# A Helical Minibinder Against Methylmalonyl-CoA Mutase

A phenylalanine stood out on one strand of the target, its aromatic ring next in sequence to a charged aspartate. The target was a methylmalonyl-CoA mutase sequence from Pseudomonadota, possibly a single domain, and the binder was a helical protein of 79 residues. Every structure here was modelled, and every verdict on binding is a prediction rather than a measurement.

Target sequence: MMQPKGSILELCQVVRDMELALDHWTRVMGAGPFFVFDVPVLPGQIYRGAPTQVAMKVAFGFSGGLLIELLQQTNDGPSVFTEMLDRYGEGYHHVMLRIPYDDGVARLSGEGYAMAFSGRMPSGERFALFDTREGNGGYVELMEISTAMEALLDRMHAAHCAWDGIDRPVRSIADLG

Starting binder: GVEELEAAVARGEEYLDALEEAIDEVRRRLVEEDPDDPELLAELAAVRDAWATAKVFHRFTNDALIRELRREAAEEERR

The predicted pose of the binder on its target:
Amino acid sequence: MMQPKGSILELCQVVRDMELALDHWTRVMGAGPFFVFDVPVLPGQIYRGAPTQVAMKVAFGFSGGLLIELLQQTNDGPSVFTEMLDRYGEGYHHVMLRIPYDDGVARLSGEGYAMAFSGRMPSGERFALFDTREGNGGYVELMEISTAMEALLDRMHAAHCAWDGIDRPVRSIADLG
Amino acid sequence: GVEELEAAVARGEEYLDALEEAIDEVRRRLVEEDPDDPELLAELAAVRDAWATAKVFHRFTNDALIRELRREAAEEERR
Repeated sequence: MMQPKGSILELCQVVRDMELALDHWTRVMGAGPFFVFDVPVLPGQIYRGAPTQVAMKVAFGFSGGLLIELLQQTNDGPSVFTEMLDRYGEGYHHVMLRIPYDDGVARLSGEGYAMAFSGRMPSGERFALFDTREGNGGYVELMEISTAMEALLDRMHAAHCAWDGIDRPVRSIADLG
Repeated sequence: GVEELEAAVARGEEYLDALEEAIDEVRRRLVEEDPDDPELLAELAAVRDAWATAKVFHRFTNDALIRELRREAAEEERR
């Protein structure tokens, strides 16, 4: 069962070398299979109040009910990912809370945290990362999770549940369609 | 509801069209500039991957719309 609504659904690692990270997370951590795709620069990305252009390679794989994201920024656009890499190196970057987007924005803003990065998925769903480093380090992501995204999460989770830990640990997101 | 799903389907179609245009543009640049340019080849692979991803999302969005239309039709028959 995936992490329930109201909880942490996703943990994201920012990585310098996707192939090394995929090997570690599948072979050593037992997460997977991972589904890999490129995210091109999308319009509307805002980093600390200014437009930015962020492109990245991402990989998603389950570890039990928890979604693991491996994220490698592939360009030089200013972002919450490069600011963390520059200061702390690769590793834990954020969690995503599985709560309604506007409730999350109200909660995190109400605690005094800044929305450091925001944008939209190609299908229109909002996402944001809040800078929560003053609290306990890292960032917190909020996302409008659509019905289509829920279906894809279910497919990736089912692949994890059926996976023997060995066969085809790295796959294309197109394989889910 | 149906209106929101129809809008999401339309946005998905627009995004797929934009990705197909981007693929065509990178292919044109490969022919006109350097067919072995490693940056252009990497960009083509990235845009093709984004297109394949978008196709999967679009299918799931379309399935959600069809399911909602069937639900509404079933409710009308019960009236």

Each mutant was built on the current lead, the best design up to that point, and compared with it.

## The face of the binder's second helix

The starting binder had no reliable placement on the target, so none of its residues had dependable contacts. The first mutant combined F60I and A64M on helix 2, exchanging a ring for a branched chain and lengthening a small residue. With these substitutions present, the binder's hold was predicted to loosen. Its placement remained uncertain, leaving no structural explanation.

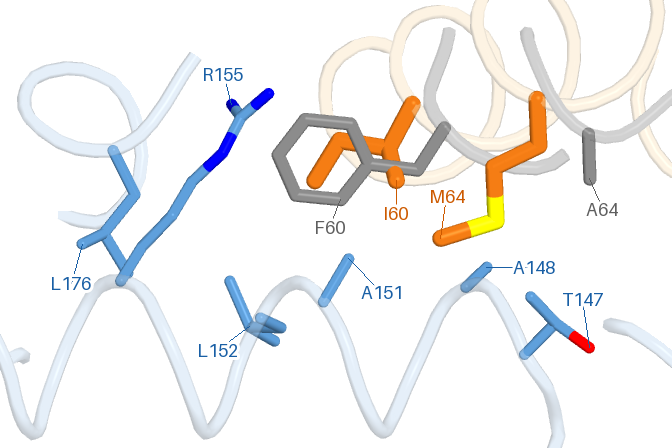
F60I and A64M near target Thr147, Ala148, Leu152 and Arg155, with old side chains gray, new ones orange and target residues blue. Throughout, dashed lines are the polar contacts of just the one model drawn; the text goes by what most predictions agree on, which may be fewer bonds.

D49S and T53F removed a negative charge and added an aromatic ring one turn away. The binder bearing them was expected to stick about as well as the current lead. It still found no definite position, and the pair was set aside.

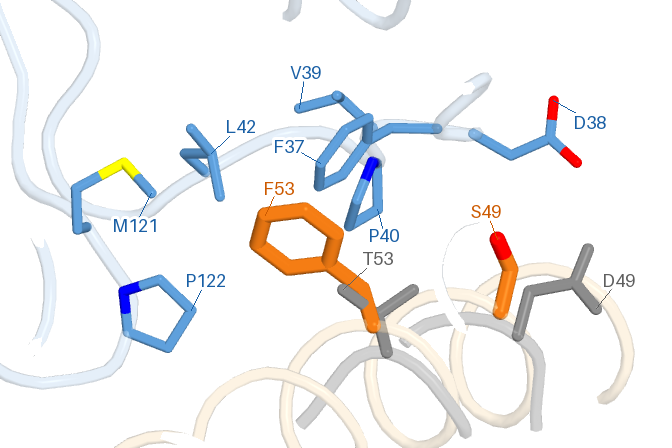
T53F and D49S near target Phe37, Asp38 and Pro40, with the old binder laid onto the new pose.

F57E and R59N replaced a ring with an acid and an arginine with a neutral amide. This mutant was dropped as a weaker predicted binder. Without a settled pose, neither substitution could be singled out.

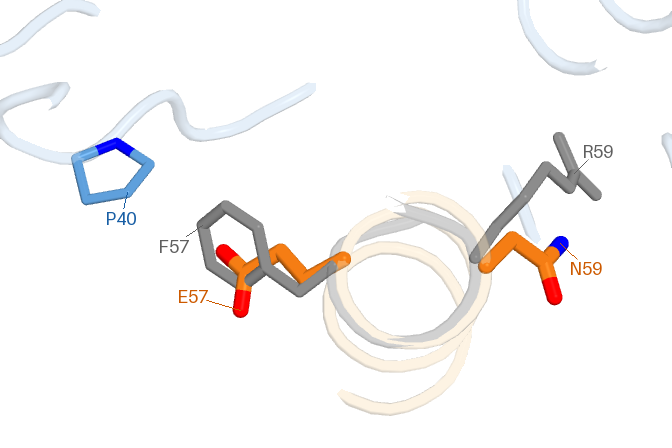
F57E and R59N near target Pro40, with the old binder superposed on the new pose.

F57R put a positive charge in place of the same ring, with no other change. Here predicted binding suffered. The pose stayed unresolved, but the losses with either charge suggested that binder position 57 preferred a nonpolar side chain.

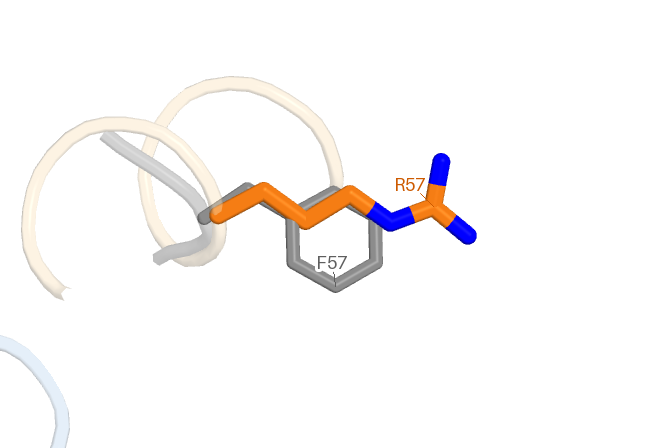
F57R, with the old binder laid onto the new pose and no target residue close enough to draw.

R11T shortened an arginine on helix 1, while F57Y added a hydroxyl to the ring. Against the current lead, the computed outcome was negative for binding. No trustworthy contacts emerged to show which substitution was responsible.

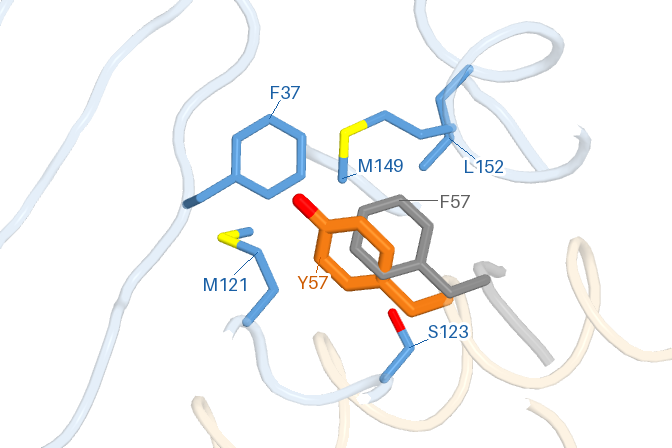
F57Y near target Phe37, Met121, Ser123, Met149 and Leu152.

D49R reversed a charge on helix 2, and V56Q made a small hydrophobic residue polar. The modelling read as a probable loss in affinity. Docking was again too uncertain to explain it, and the starting binder remained the current lead.

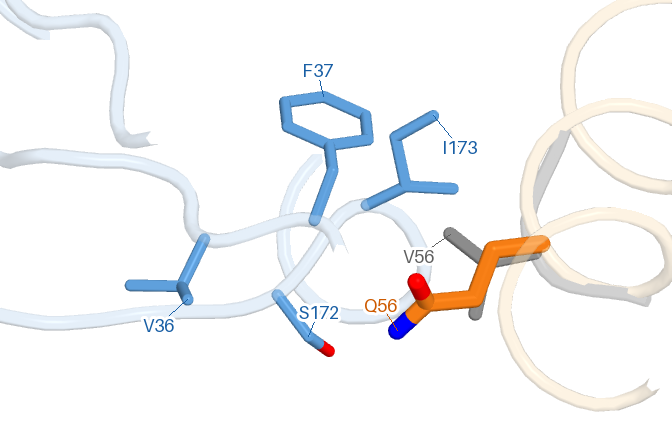
V56Q near target Val36, Phe37 and Ile173, with the old binder superposed on the new pose.

## Around the target's Ser123 and Glu125

A8R gave helix 1 a long, positive side chain in place of Ala8, which had no assignable contacts. With this substitution, the binder's hold was predicted to tighten greatly, and the mutant became the current lead. The complex now had a well-defined arrangement. Arg8 lay against target Ser123 and Glu125, forming a hydrogen bond to the serine's backbone and a salt bridge with the glutamate. Arginine's reach and complementary charge probably helped fix the binder in one orientation.

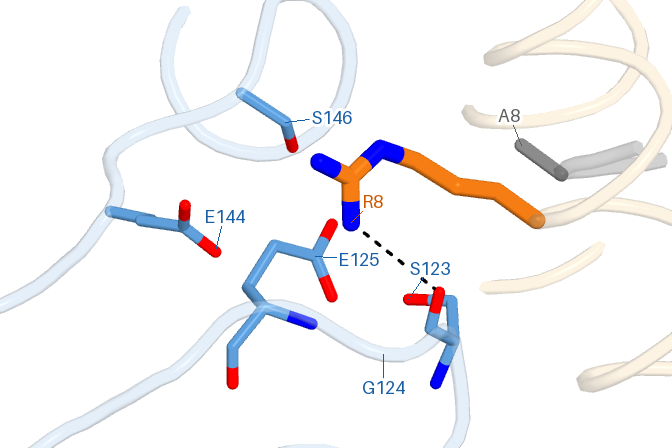
A8R beside target Ser123, Gly124, Glu125 and Glu144.

E6R and T61Q followed. Binder Glu6 had no lasting contact with the target, and Thr61 only grazed target Ala148. The binder bearing both substitutions was predicted to stick better than the current lead, and both were kept. Gln61 packed against Ala148 and hydrogen-bonded to target Ser123 and Glu125, although Arg8 lost its salt bridge. The longer amide offered a plausible reason for the gain, since Arg6 remained clear of the target, but neither substitution was tested alone.

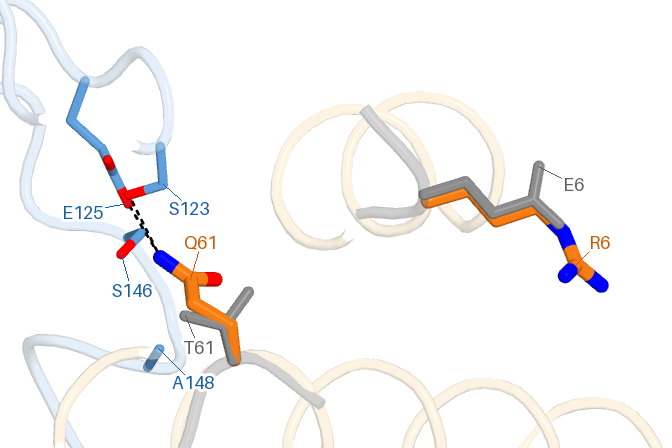
T61Q and E6R, with target Ser123, Glu125, Ser146 and Ala148.

## The target helix around Ala148 and its neighbors

D49K and F60P altered opposite ends of the interface. Binder Asp49 had hydrogen-bonded to the backbone of target Asp38, despite their like charges, while Phe60 covered target Ala148, Ala151, Leu152 and Arg155. This mutant was dropped, its predicted binding far worse. The defined pose was gone. Proline lacks the amide hydrogen that a helix needs, so it may have distorted helix 2 as well as removing the ring, though Lys49 could have contributed.

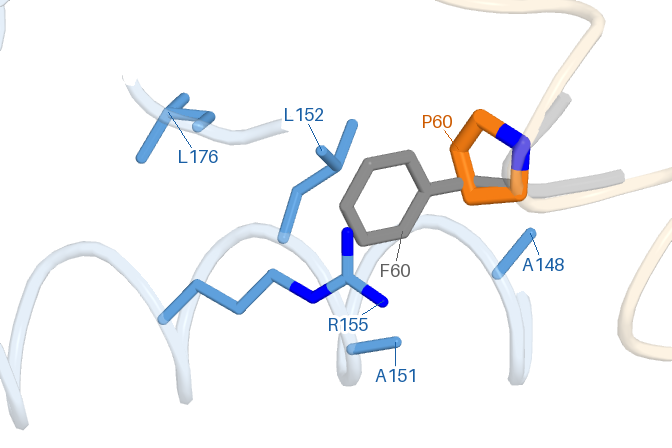
F60P opposite target Ala148, Ala151, Leu152 and Arg155.

R8H and F60I replaced the arginine resting on target Ser123 and Glu125 and the ring spanning that helical patch. For this pair, computed binding suffered. His8 kept the same packing partners, whereas Ile60 retained Ala148 and Arg155 but lost Ala151 and Leu152. Isoleucine was probably too small to cover the patch, although the loss of arginine's charge may also have mattered.

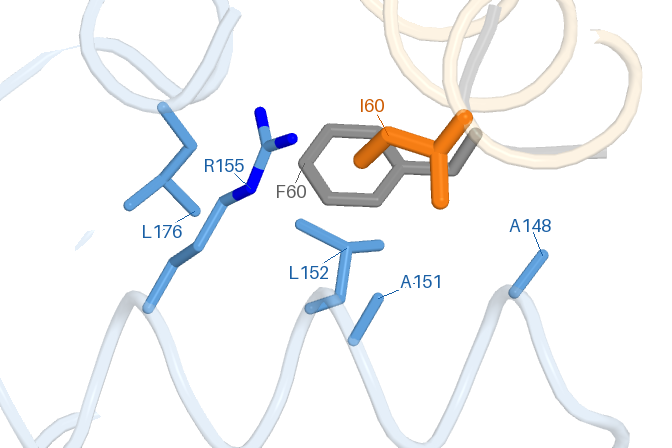
F60I facing target Ala148, Ala151, Leu152 and Arg155.

A50T enlarged a residue lying against target Pro40, and Q61M replaced the amide that bonded to target Ser123 and Glu125 and touched Ala148. Compared with the current lead, the computed outcome was flat, and neither was kept. Thr50 still met Pro40. Met61 preserved the packing on Ala148 without the hydrogen bonds, while Arg8 gained a salt bridge with target Glu144. That exchange may have balanced out, suggesting some flexibility in how this polar region could be satisfied.

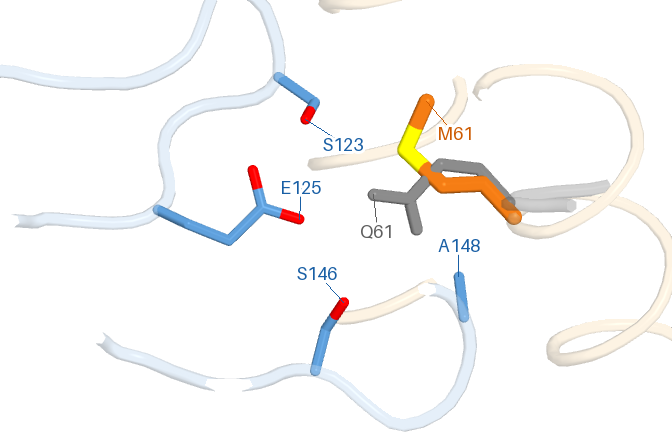
Q61M among target Ser123, Glu125, Ser146 and Ala148.

## The strand carrying the target's Phe37 and Asp38

G12H and T53F added bulk to both helices. Binder Gly12 had no steady partner, while Thr53 sat against target Phe37 and Ile173. The modelling read as a probable gain in affinity, and this mutant became the current lead. Phe53 kept the threonine's partners and also reached target Leu152, while His12 brushed target Pro122 and Ser123. Elsewhere, binder Phe57 lost contact with Leu152, and Gln61 lost its hydrogen bond to Glu125.

The new ring probably filled this hydrophobic site better than a small, partly polar threonine, though His12 could have shared the credit. T53F had brought no gain earlier alongside D49S, perhaps because that binder had no settled position from which to use the site.

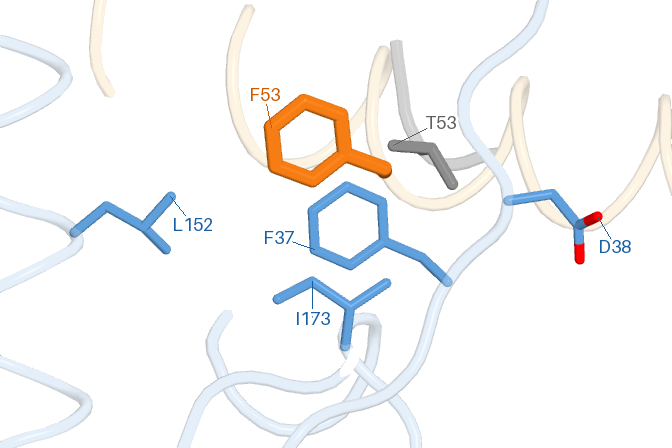
T53F beside target Phe37, Leu152 and Ile173.

A46R and D49S both faced target Asp38. Binder Ala46 made only glancing contact with it, while Asp49 packed on Phe37 and Asp38 and bonded to the latter's backbone, bringing negative charges close together. With these substitutions present, the hold was predicted to tighten, and both were carried forward. Ser49 no longer packed on Phe37, but it kept the backbone bond and added a hydrogen bond to the Asp38 side chain. Arg46 rested against Asp38, and binder Tyr15 gained contact with target Leu42. Relief of repulsion and a nearby positive charge were both plausible causes, and the pair could not separate them.

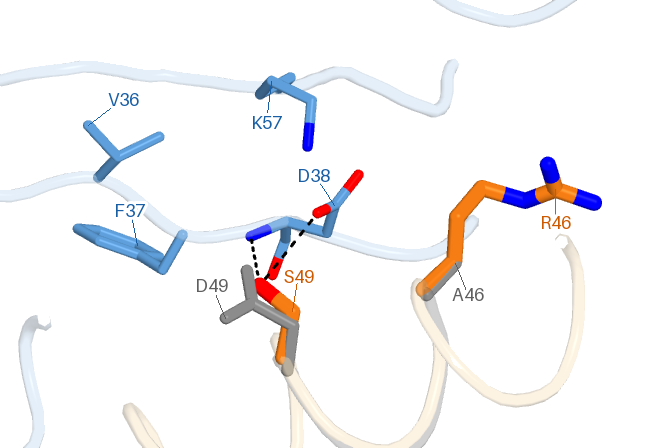
D49S and A46R near target Val36, Phe37 and Asp38.

## The aromatic ridge of the binder's second helix

A52V enlarged a residue that just reached target Ile173, and F60Y added a hydroxyl to the ring covering target Ala148, Ala151, Leu152 and Arg155. The binder bearing them was expected to stick about as well as the current lead, which stayed in place. Tyr60 kept the same partners. Val52 met target Ala174, while binder Val56 shifted from Ala174, Leu176 and Gly177 to Ile173. The packing appeared to have been redistributed with little net benefit.

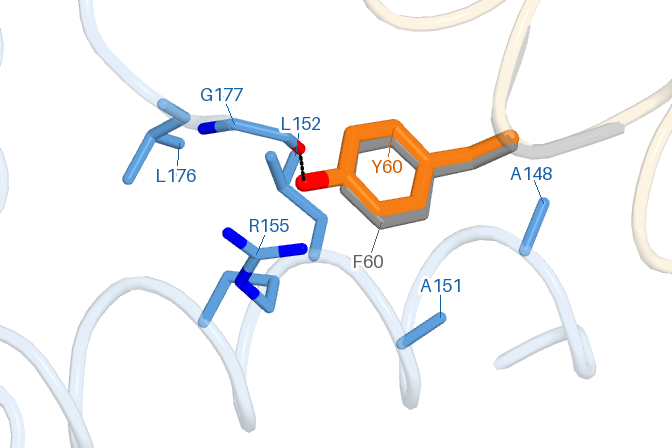
F60Y against target Ala148, Ala151, Leu152 and Arg155.

F57Y, this time alone, modified the ring lying on target Ala148 and Met149. The mutant showed no real predicted gain or loss and was not kept. Tyr57 retained that packing, reached target Met121, and hydrogen-bonded to target Glu125 and Ser146. These additions may only have repaid the cost of taking a hydroxyl out of water. The earlier loss with F57Y had involved R11T and an unsettled binder, so it did not show that tyrosine itself was unsuitable.

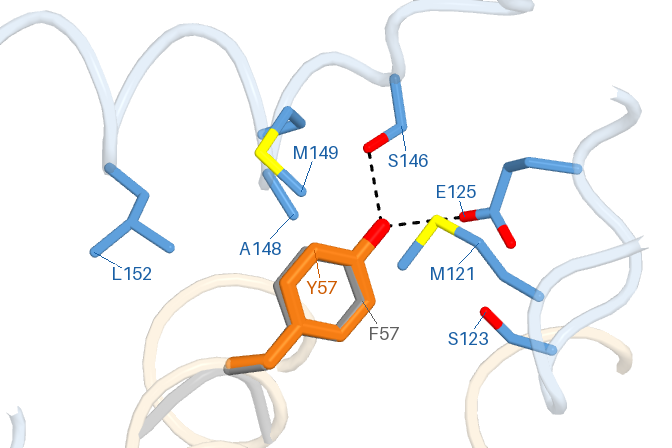
F57Y among target Met121, Glu125, Ser146, Ala148 and Met149.

## The whole interface

The best design was the mutant that introduced A46R and D49S, and it also carried A8R, E6R, T61Q, G12H and T53F. It had a confidently modelled interface and was predicted to bind far better than the starting binder.

Final binder: GVEELRARVARHEEYLDALEEAIDEVRRRLVEEDPDDPELLAELARVRSAWAFAKVFHRFQNDALIRELRREAAEEERR

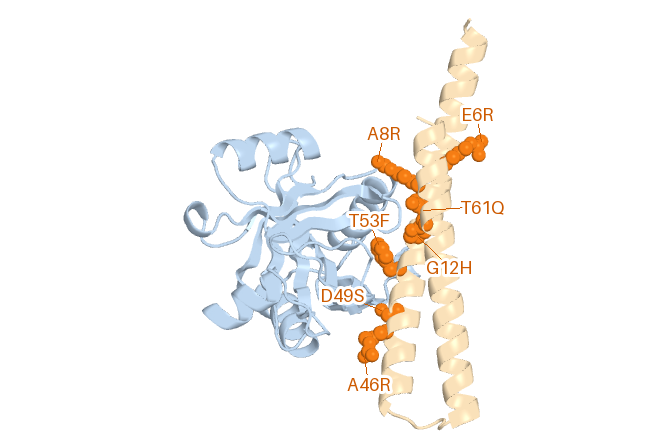
The final complex, with the target pale blue, the binder pale orange and side chains that differ from the start as orange spheres.

The predictions favored an aromatic core on helix 2: Phe53 against target Phe37, Leu152 and Ile173, Phe57 against Ala148 and Met149, and Phe60 across Ala148, Ala151, Leu152 and Arg155. Tyrosine appeared tolerable at 57 or 60, without advantage. Binder Tyr15 extended the packing to target Pro40, Leu42 and Pro122, and Val56 covered Ala174, Leu176 and Gly177.

Around this core, they favored long polar side chains near target Ser123 and Glu125. Arg8 gave the only gain traceable to a single substitution, with Arg11 and Gln61 also bonding to Ser123, although methionine seemed acceptable at 61. Opposite target Asp38, the preferred pairing was a small, neutral hydrogen-bond donor at binder position 49 and arginine at 46.

The predictions argued against an acid facing Asp38, a charge at binder position 57, and replacing the ring at 60 with isoleucine or proline. These cautions were tentative, since they came from paired substitutions or from binders without a settled pose.